Researcher: The site on dihydroneopterin aldolase from a Thermoplasmatota archaeon mixes nonpolar methionine, proline and aromatic side chains with charges and exposed backbone. How can a 68-residue minibinder cover the greasy parts while satisfying the polar ones?

Target sequence: MEKKKTESDKTSKKMKEGEKYFDCTDKERISFELGIKLGALFHQFIGTPVSSKNLKMLEDSIEKTTESQAFVKSAEVKINAPRSVEENEVGPFRYTTLTEEMIEAEVVVRYKNLKAVGKMEYIDEMSYPLMYIESIEKI

Starting binder: MKEIKDMTPEEFYKELKKFVKENPDTFEKLSKVFPKLSKIGIEVLSFSLFYNGDFTPEDLEEILKFFQ

The predicted pose of the binder on its target:
């Protein structure tokens, strides 16, 4: 009769039930959702081992994990690993851990007729892993 | 074998959970060495290492020793 619900479908259903708890504008809502998705991406994966062997699959897996969350339309992730990691398949430098300096991300969320683009990148002159809203627009 | 980038998020999660279920010892070993990673972080780590089938048990032990 009915198909089994996927994890994504269950999450979407829970989000609809939660709408009554939000007392905010749509623009405030999409900004909130973008912020927690960026924060989740960062905090879930910082400290993960990185090597030349797993770098691309790690990027792709983080992207897909993020894209499975409610309201997320797309995620793009770039891990800027040190040259010692990228150039060494053997030796003491072939592994590192994912740090704030290494990760760049772009996350796109949609809520109703709004689209927001968020970014994560290490800003060298600030010495800081900035997460920010690049744009919000009607669609 | 389908590339991760070509999967839908739903397909990816299905493959991820299937992999973790089929490789519980890998998950447990990684969890002990990386106790501060989230559950999803450990799952993604294990998947990112082994999905293509190129990693061996010896490779896992090398990683575990490197980070202990």

Modeller: The structures here are computed rather than measured, so read every effect on binding as a prediction. All substitutions are in the binder, and each round is compared with the current lead, the best design so far.

Researcher: The first round is Ser48→Val, in helix 3. What happens?

Modeller: Ser48 hydrogen-bonds to target Asn54 and rests against Met57 and Leu58. The change is predicted to be harmless, with no gain, so the starting design stays. Valine touches target Asn54 and Met57, and that packing may offset the missing hydrogen bond.

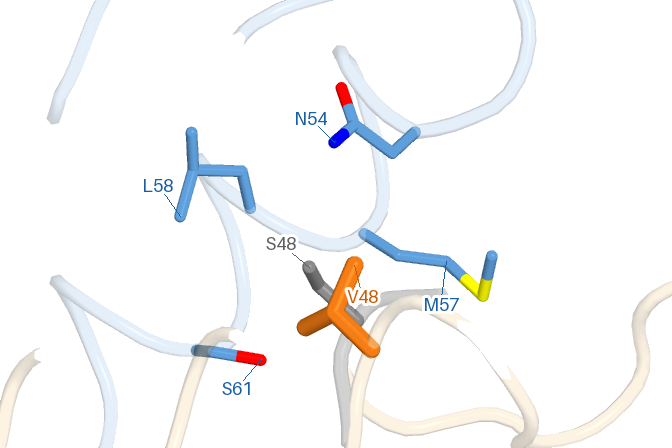
Ser48→Val, with the old side chain gray, the new one orange, and target Asn54, Met57, Leu58 and Ser61 blue. Dashes in these pictures mark polar contacts in a single prediction; only those that persist from model to model count as bonds in the text.

Researcher: What about Phe34→Tyr, in a loop lying against target Pro49?

Modeller: It is predicted to be very harmful. Tyrosine still meets Pro49, but binder Phe66 and Phe67 lose target Pro92 and Thr96, respectively. The added hydroxyl may be awkward in a nonpolar spot.

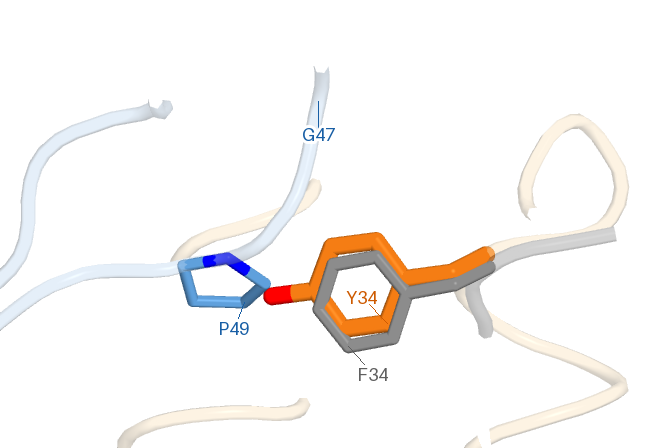
Phe34→Tyr beside target Gly47 and Pro49.

Researcher: And Asp59→Lys, in helix 4?

Modeller: Asp59 has no stable target contact, yet the prediction is strongly harmful. The new lysine sits near target Lys53, which loses its contact with binder Phe55. Repulsion between positive charges is a likely cause.

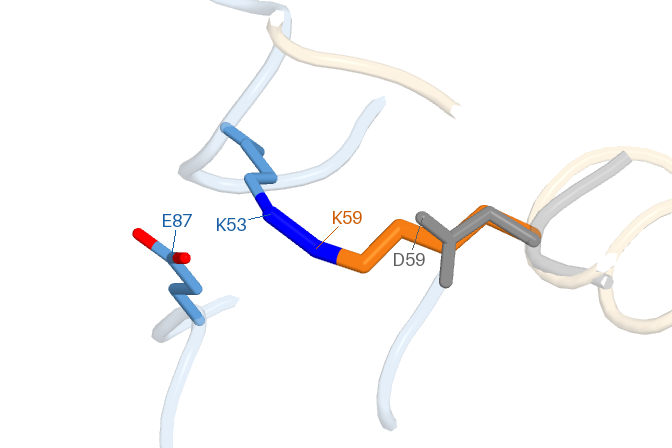
Asp59→Lys with target Lys53 and Glu87.

Researcher: Lys36→His changes a loop residue with no lasting hold on the target. Does it matter?

Modeller: It is predicted to be helpful and enters the current lead. Histidine has no steady partner either. Elsewhere, binder Phe47 gains target Met57 and binder Phe55 gains target Phe93, while contacts with target Arg94 and Pro92 disappear. These shifts don't clearly explain the benefit.

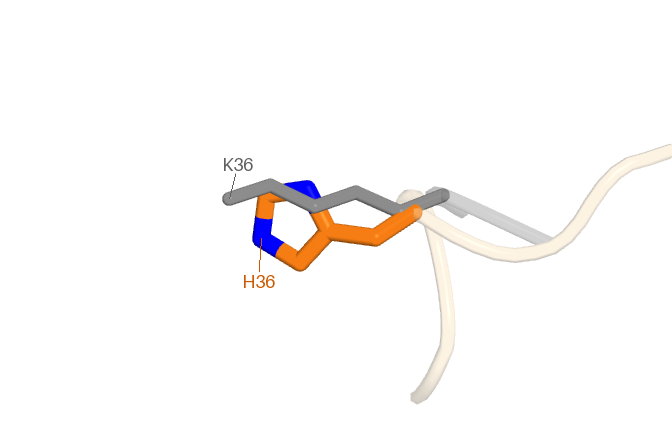
Lys36→His, with no target residue near enough to draw.

Researcher: How does Phe12→Leu/Asp54→Ile/Asp59→Asn/Phe67→Val fare?

Modeller: Phe12 lies against target Ser61 and Lys64, Asp54 grazes target Lys53, and Asp59 now meets target Phe93. Phe67 spans target Pro49, Tyr95, Thr96 and Thr97. The set is predicted to be very harmful, and no reliable bound arrangement emerges. Shrinking two aromatic side chains plausibly removes important packing, but no single substitution can be blamed.

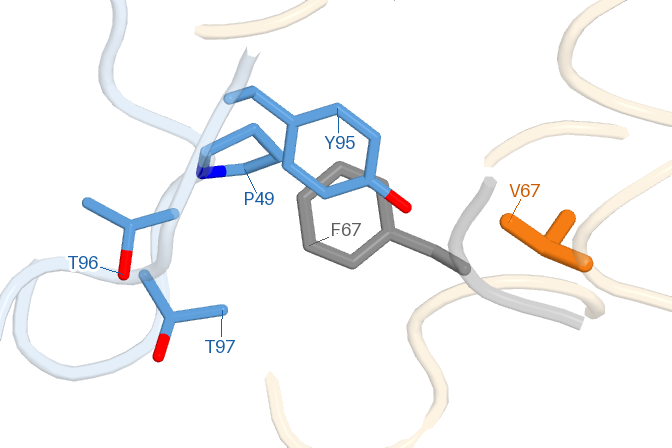
Phe67→Val with target Pro49, Tyr95, Thr96 and Thr97.

Researcher: What of Ile4→Val, in the opening loop that touches target Met57 and Asp60?

Modeller: This trim is predicted to be helpful and is carried forward with His36. Valine keeps both contacts, and binder Lys5 gains a backbone hydrogen bond to target Lys64. The smaller side chain may let the loop settle more comfortably.

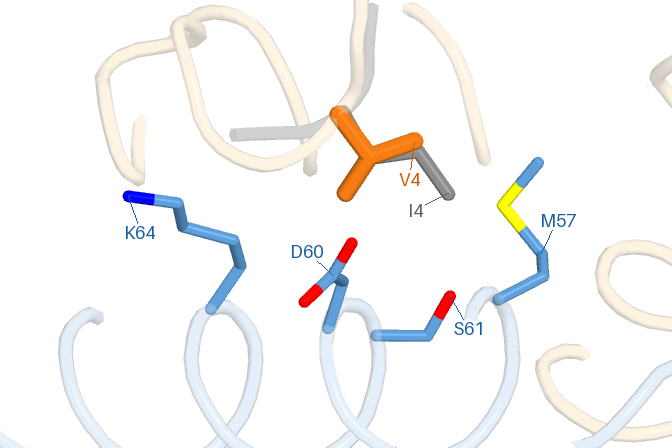
Ile4→Val near target Met57, Asp60, Ser61 and Lys64.

Researcher: Next is Tyr13→Phe/Val44→Asp/Leu45→Ile/Phe67→Asp. What do those positions touch?

Modeller: Tyr13 has no steady partner in the current lead. Val44 meets target Phe45 and Ser61, Leu45 meets target Thr48 and Pro49, and Phe67 covers target Pro49 and Tyr95 through Thr97. The predicted effect is severely harmful, and the binder cannot be placed with confidence. Putting carboxylates at nonpolar contacts probably costs too much in lost hydration, though the substitutions aren't separated.

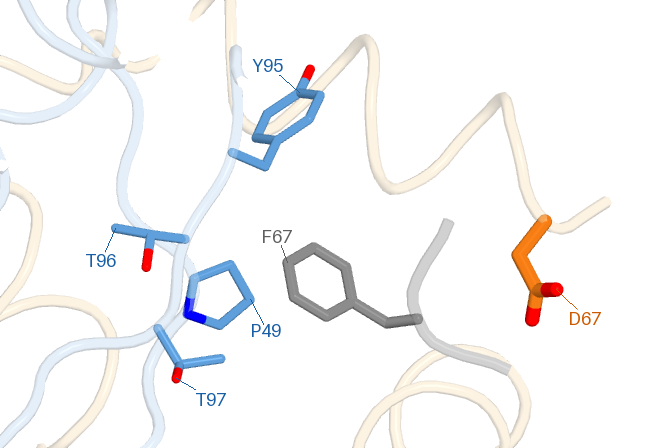
Phe67→Asp laid onto the earlier design's pose, with target Pro49, Tyr95, Thr96 and Thr97.

Researcher: And Ile63→Leu, where helix 4 meets target Tyr95?

Modeller: That is predicted to be harmless, leaving the current lead as it is. Leucine also rests on Tyr95, suggesting that either branched shape can serve against the ring.

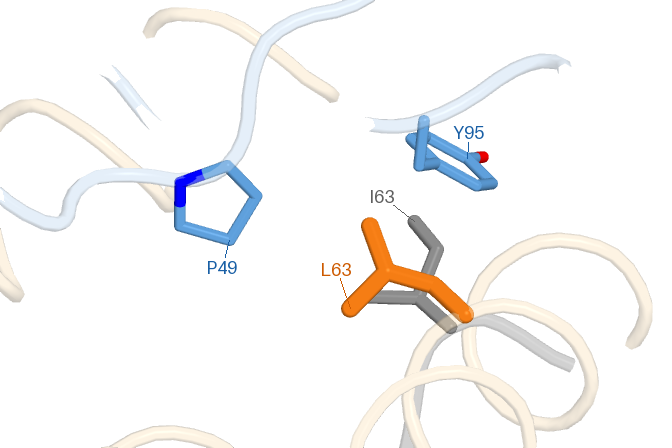
Ile63→Leu beside target Pro49 and Tyr95.

Researcher: Ser48→Val comes up again, now alongside Val4 and His36. What is the result?

Modeller: Serine still bonds to target Asn54 and touches Met57 and Leu58. This time replacing it is predicted to be harmful. Valine packs as before, but binder Val4 loses target Met57 and binder Lys5 loses its bond to target Lys64. The cost apparently depends on the surrounding design.

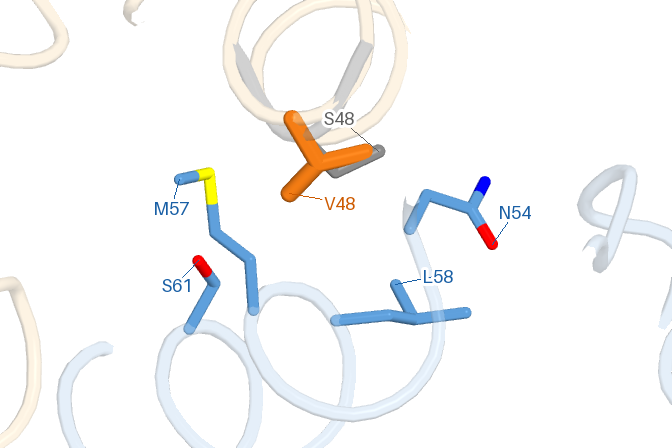
Ser48→Val among target Asn54, Met57, Leu58 and Ser61.

Researcher: What if that serine, with its bond to target Asn54, changes by Ser48→Asp?

Modeller: Aspartate is also predicted to be harmful. It touches target Met57 and hydrogen-bonds to Ser61 and the Leu58 backbone, but gives up Asn54. The new bonds may not repay the cost of partly burying a charge.

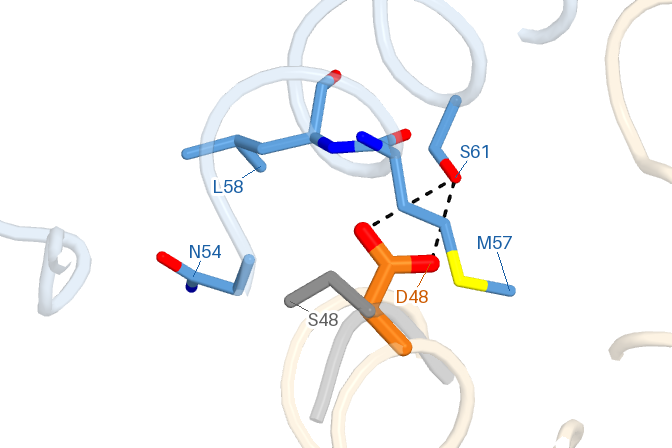
Ser48→Asp among target Asn54, Met57, Leu58 and Ser61.

Researcher: How about Lys21→Ala, in helix 1?

Modeller: Lys21 has no persistent target contact, and its replacement is predicted to be harmless. Alanine has none either, which probably explains the indifference. It isn't kept.

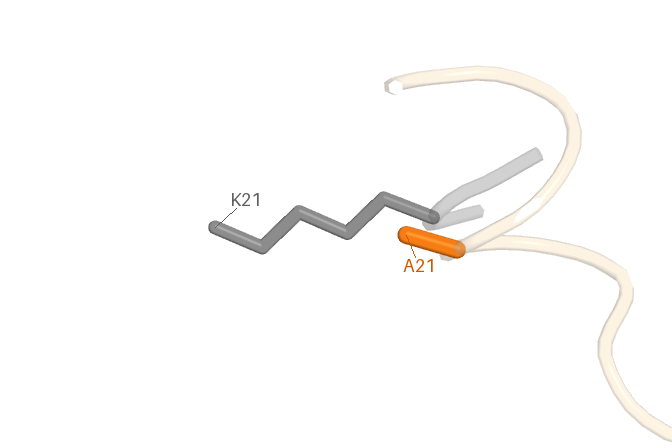
Lys21→Ala, with no target residue close enough to show.

Researcher: What comes of Glu10→Arg/Leu45→Trp/Phe47→Leu/Phe67→Tyr?

Modeller: Glu10 touches target Thr6, Leu45 target Thr48 and Pro49, and Phe47 target Met57, while Phe67 covers its patch around target Tyr95. Together the changes are predicted to be very harmful. Arg10 and Trp45 keep their partners, with Trp45 adding a bond to the Pro49 backbone, but Leu47 only brushes Met57. Tyr67 touches and hydrogen-bonds to target Tyr95 while losing Pro49, Thr96 and Thr97. Lost packing may outweigh the added bonds, though each substitution's share is unknown.

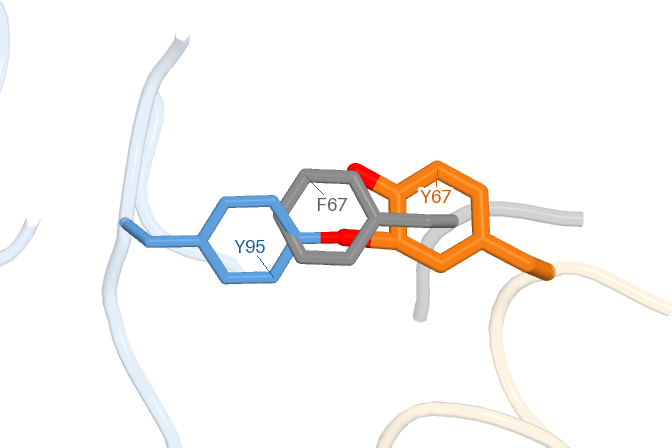
Phe67→Tyr by target Tyr95, with the old binder laid onto the new pose.

Researcher: And Glu62→Trp, in helix 4?

Modeller: In the current lead, Glu62 again forms a salt bridge with target Arg94. The swap is predicted to be harmful. Tryptophan lies along target Gly91, Pro92 and Phe93, which seemingly doesn't make up for the charge pair.

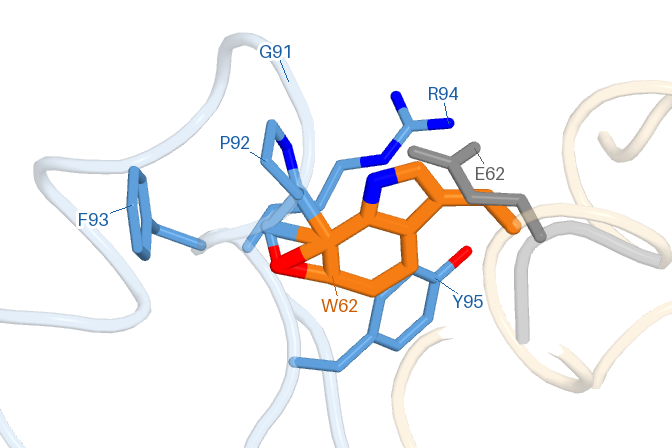
Glu62→Trp beside the target loop from Gly91 to Tyr95.

Researcher: Phe47→Tyr alters a helix 3 ring resting on target Met57. How does it do?

Modeller: The prediction is strongly harmful. Tyrosine keeps Met57, but binder Asp54 and Phe55 lose target Lys53, and Phe55 also loses target Tyr95. The hydroxyl may disturb the neighboring binder loop indirectly.

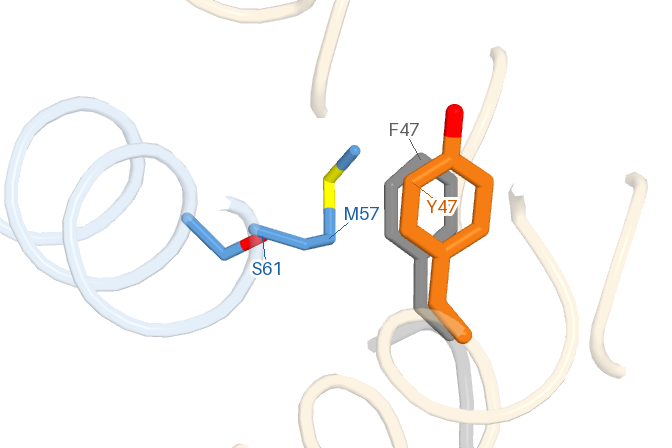
Phe47→Tyr near target Met57 and Ser61.

Researcher: What about Pro9→Asn/Glu10→Ser/Leu37→Tyr/Phe66→Ile?

Modeller: Pro9 sits on target Glu67 and Ser68, Glu10 on target Thr6, Leu37 on target Gly47 and Thr48, and Phe66 on target Pro92 and Tyr95. This combination is predicted to be very harmful. Ser10 keeps its contact, and Tyr37 adds target Gln44 and Ile46, bonding to the latter's backbone. However, Asn9 only skims the target and Ile66 loses Tyr95. Those losses may dominate, but the causes are entangled.

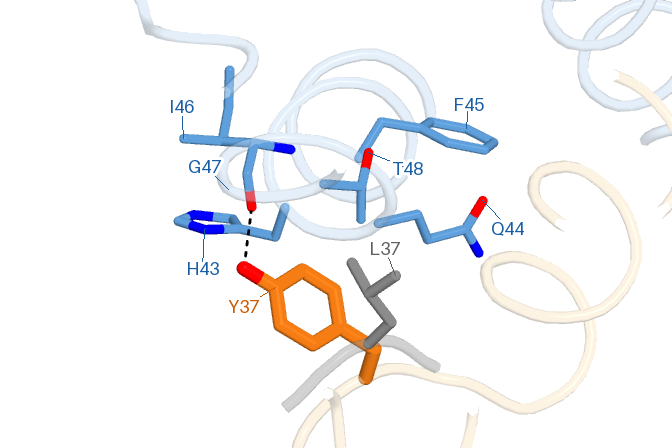
Leu37→Tyr along target His43 through Thr48.

Researcher: And Glu62→Lys, at the salt bridge with target Arg94?

Modeller: Reversing the charge is predicted to be harmful. Lysine merely grazes target Phe93. Both replacements tried here remove the bridge, which suggests that the acid is useful.

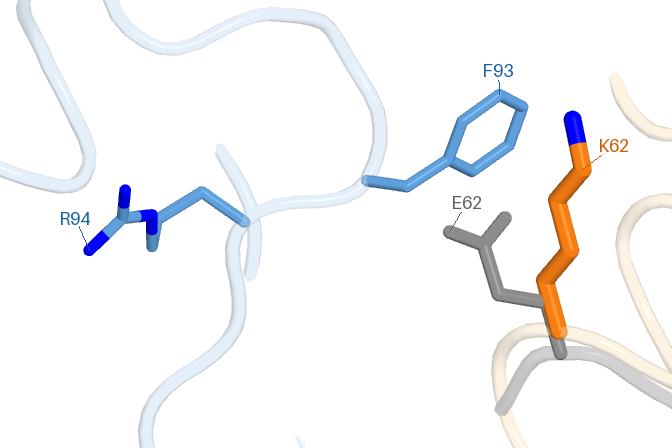
Glu62→Lys near target Phe93 and Arg94.

Researcher: What happens with Tyr13→Met/Asn52→Thr/Ile63→Leu/Phe66→Gln?

Modeller: Tyr13 lacks a steady partner, Asn52 hardly reaches target Met57, Ile63 meets target Tyr95, and Phe66 meets target Pro92 and Tyr95. The set is predicted to be helpful, and all four join the current lead. Met13 reaches target Ser68, Thr52 hydrogen-bonds to target Lys53, and Leu63 keeps Tyr95. Gln66 lies against target Tyr95 and bonds to the backbone of Phe93 and Tyr95. Satisfying exposed polar groups may be the advantage, but none can be credited alone, and Leu63 by itself was neutral.

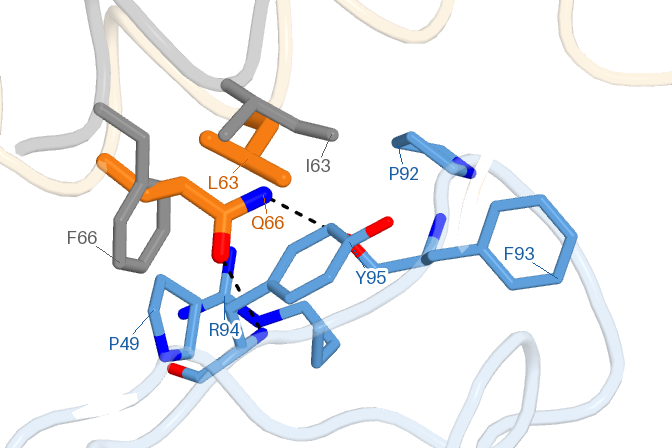
Phe66→Gln/Ile63→Leu with target Pro49 and Pro92 through Tyr95.

Researcher: How about Gly41→Asn, where helix 3 just brushes target Gln44 and Phe45?

Modeller: It is predicted to be harmful and isn't kept. Asparagine contacts both and hydrogen-bonds to target Thr48 and the Gln44 backbone, but binder Leu37 loses Thr48. A side chain here may crowd an already close fit.

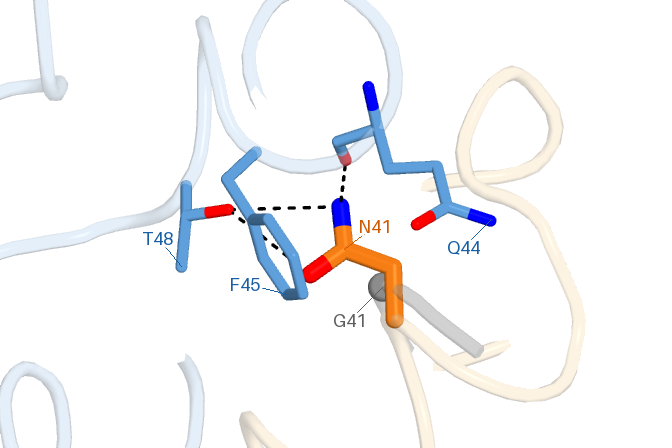
Gly41→Asn with target Gln44, Phe45 and Thr48.

Researcher: Which design is best overall?

Modeller: The one carrying Ile4→Val/Tyr13→Met/Lys36→His/Asn52→Thr/Ile63→Leu/Phe66→Gln. It is predicted to be far better than the start, and its interface is modelled with confidence.

Its sequence is: MKEVKDMTPEEFMKELKKFVKENPDTFEKLSKVFPHLSKIGIEVLSFSLFYTGDFTPEDLEELLKQFQ

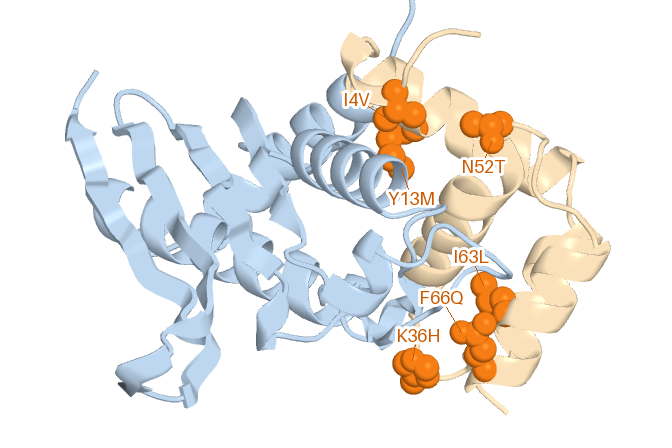
The final complex, with the target pale blue, the binder pale orange, and side chains that differ from the start as orange spheres.

Researcher: So what does this target want from a binder?

Modeller: The predictions favor a fitted nonpolar center: binder Phe34, Leu45 and Phe67 around target Pro49, binder Val44 on target Phe45, binder Val4 and Phe47 on target Met57, and Phe67 with leucine or isoleucine at binder position 63 against target Tyr95.

Around it, they favor a small, neutral serine at binder position 48 for target Asn54, and glycine at 41. Binder Thr52 by target Lys53 and binder Gln66 along the target's loop backbone are supported only as part of a group that includes Met13. Binder His36 is favored for unclear reasons. Glutamate is preferred at binder position 62, although in the final model it rests on target Pro92 instead of pairing with Arg94.

They argue against tyrosine at binder positions 34 and 47, lysine at 59 and 62, and, from combined substitutions only, replacing Phe67. An extra hydrogen bond is no assurance of better predicted binding, especially when existing contacts are lost along the way.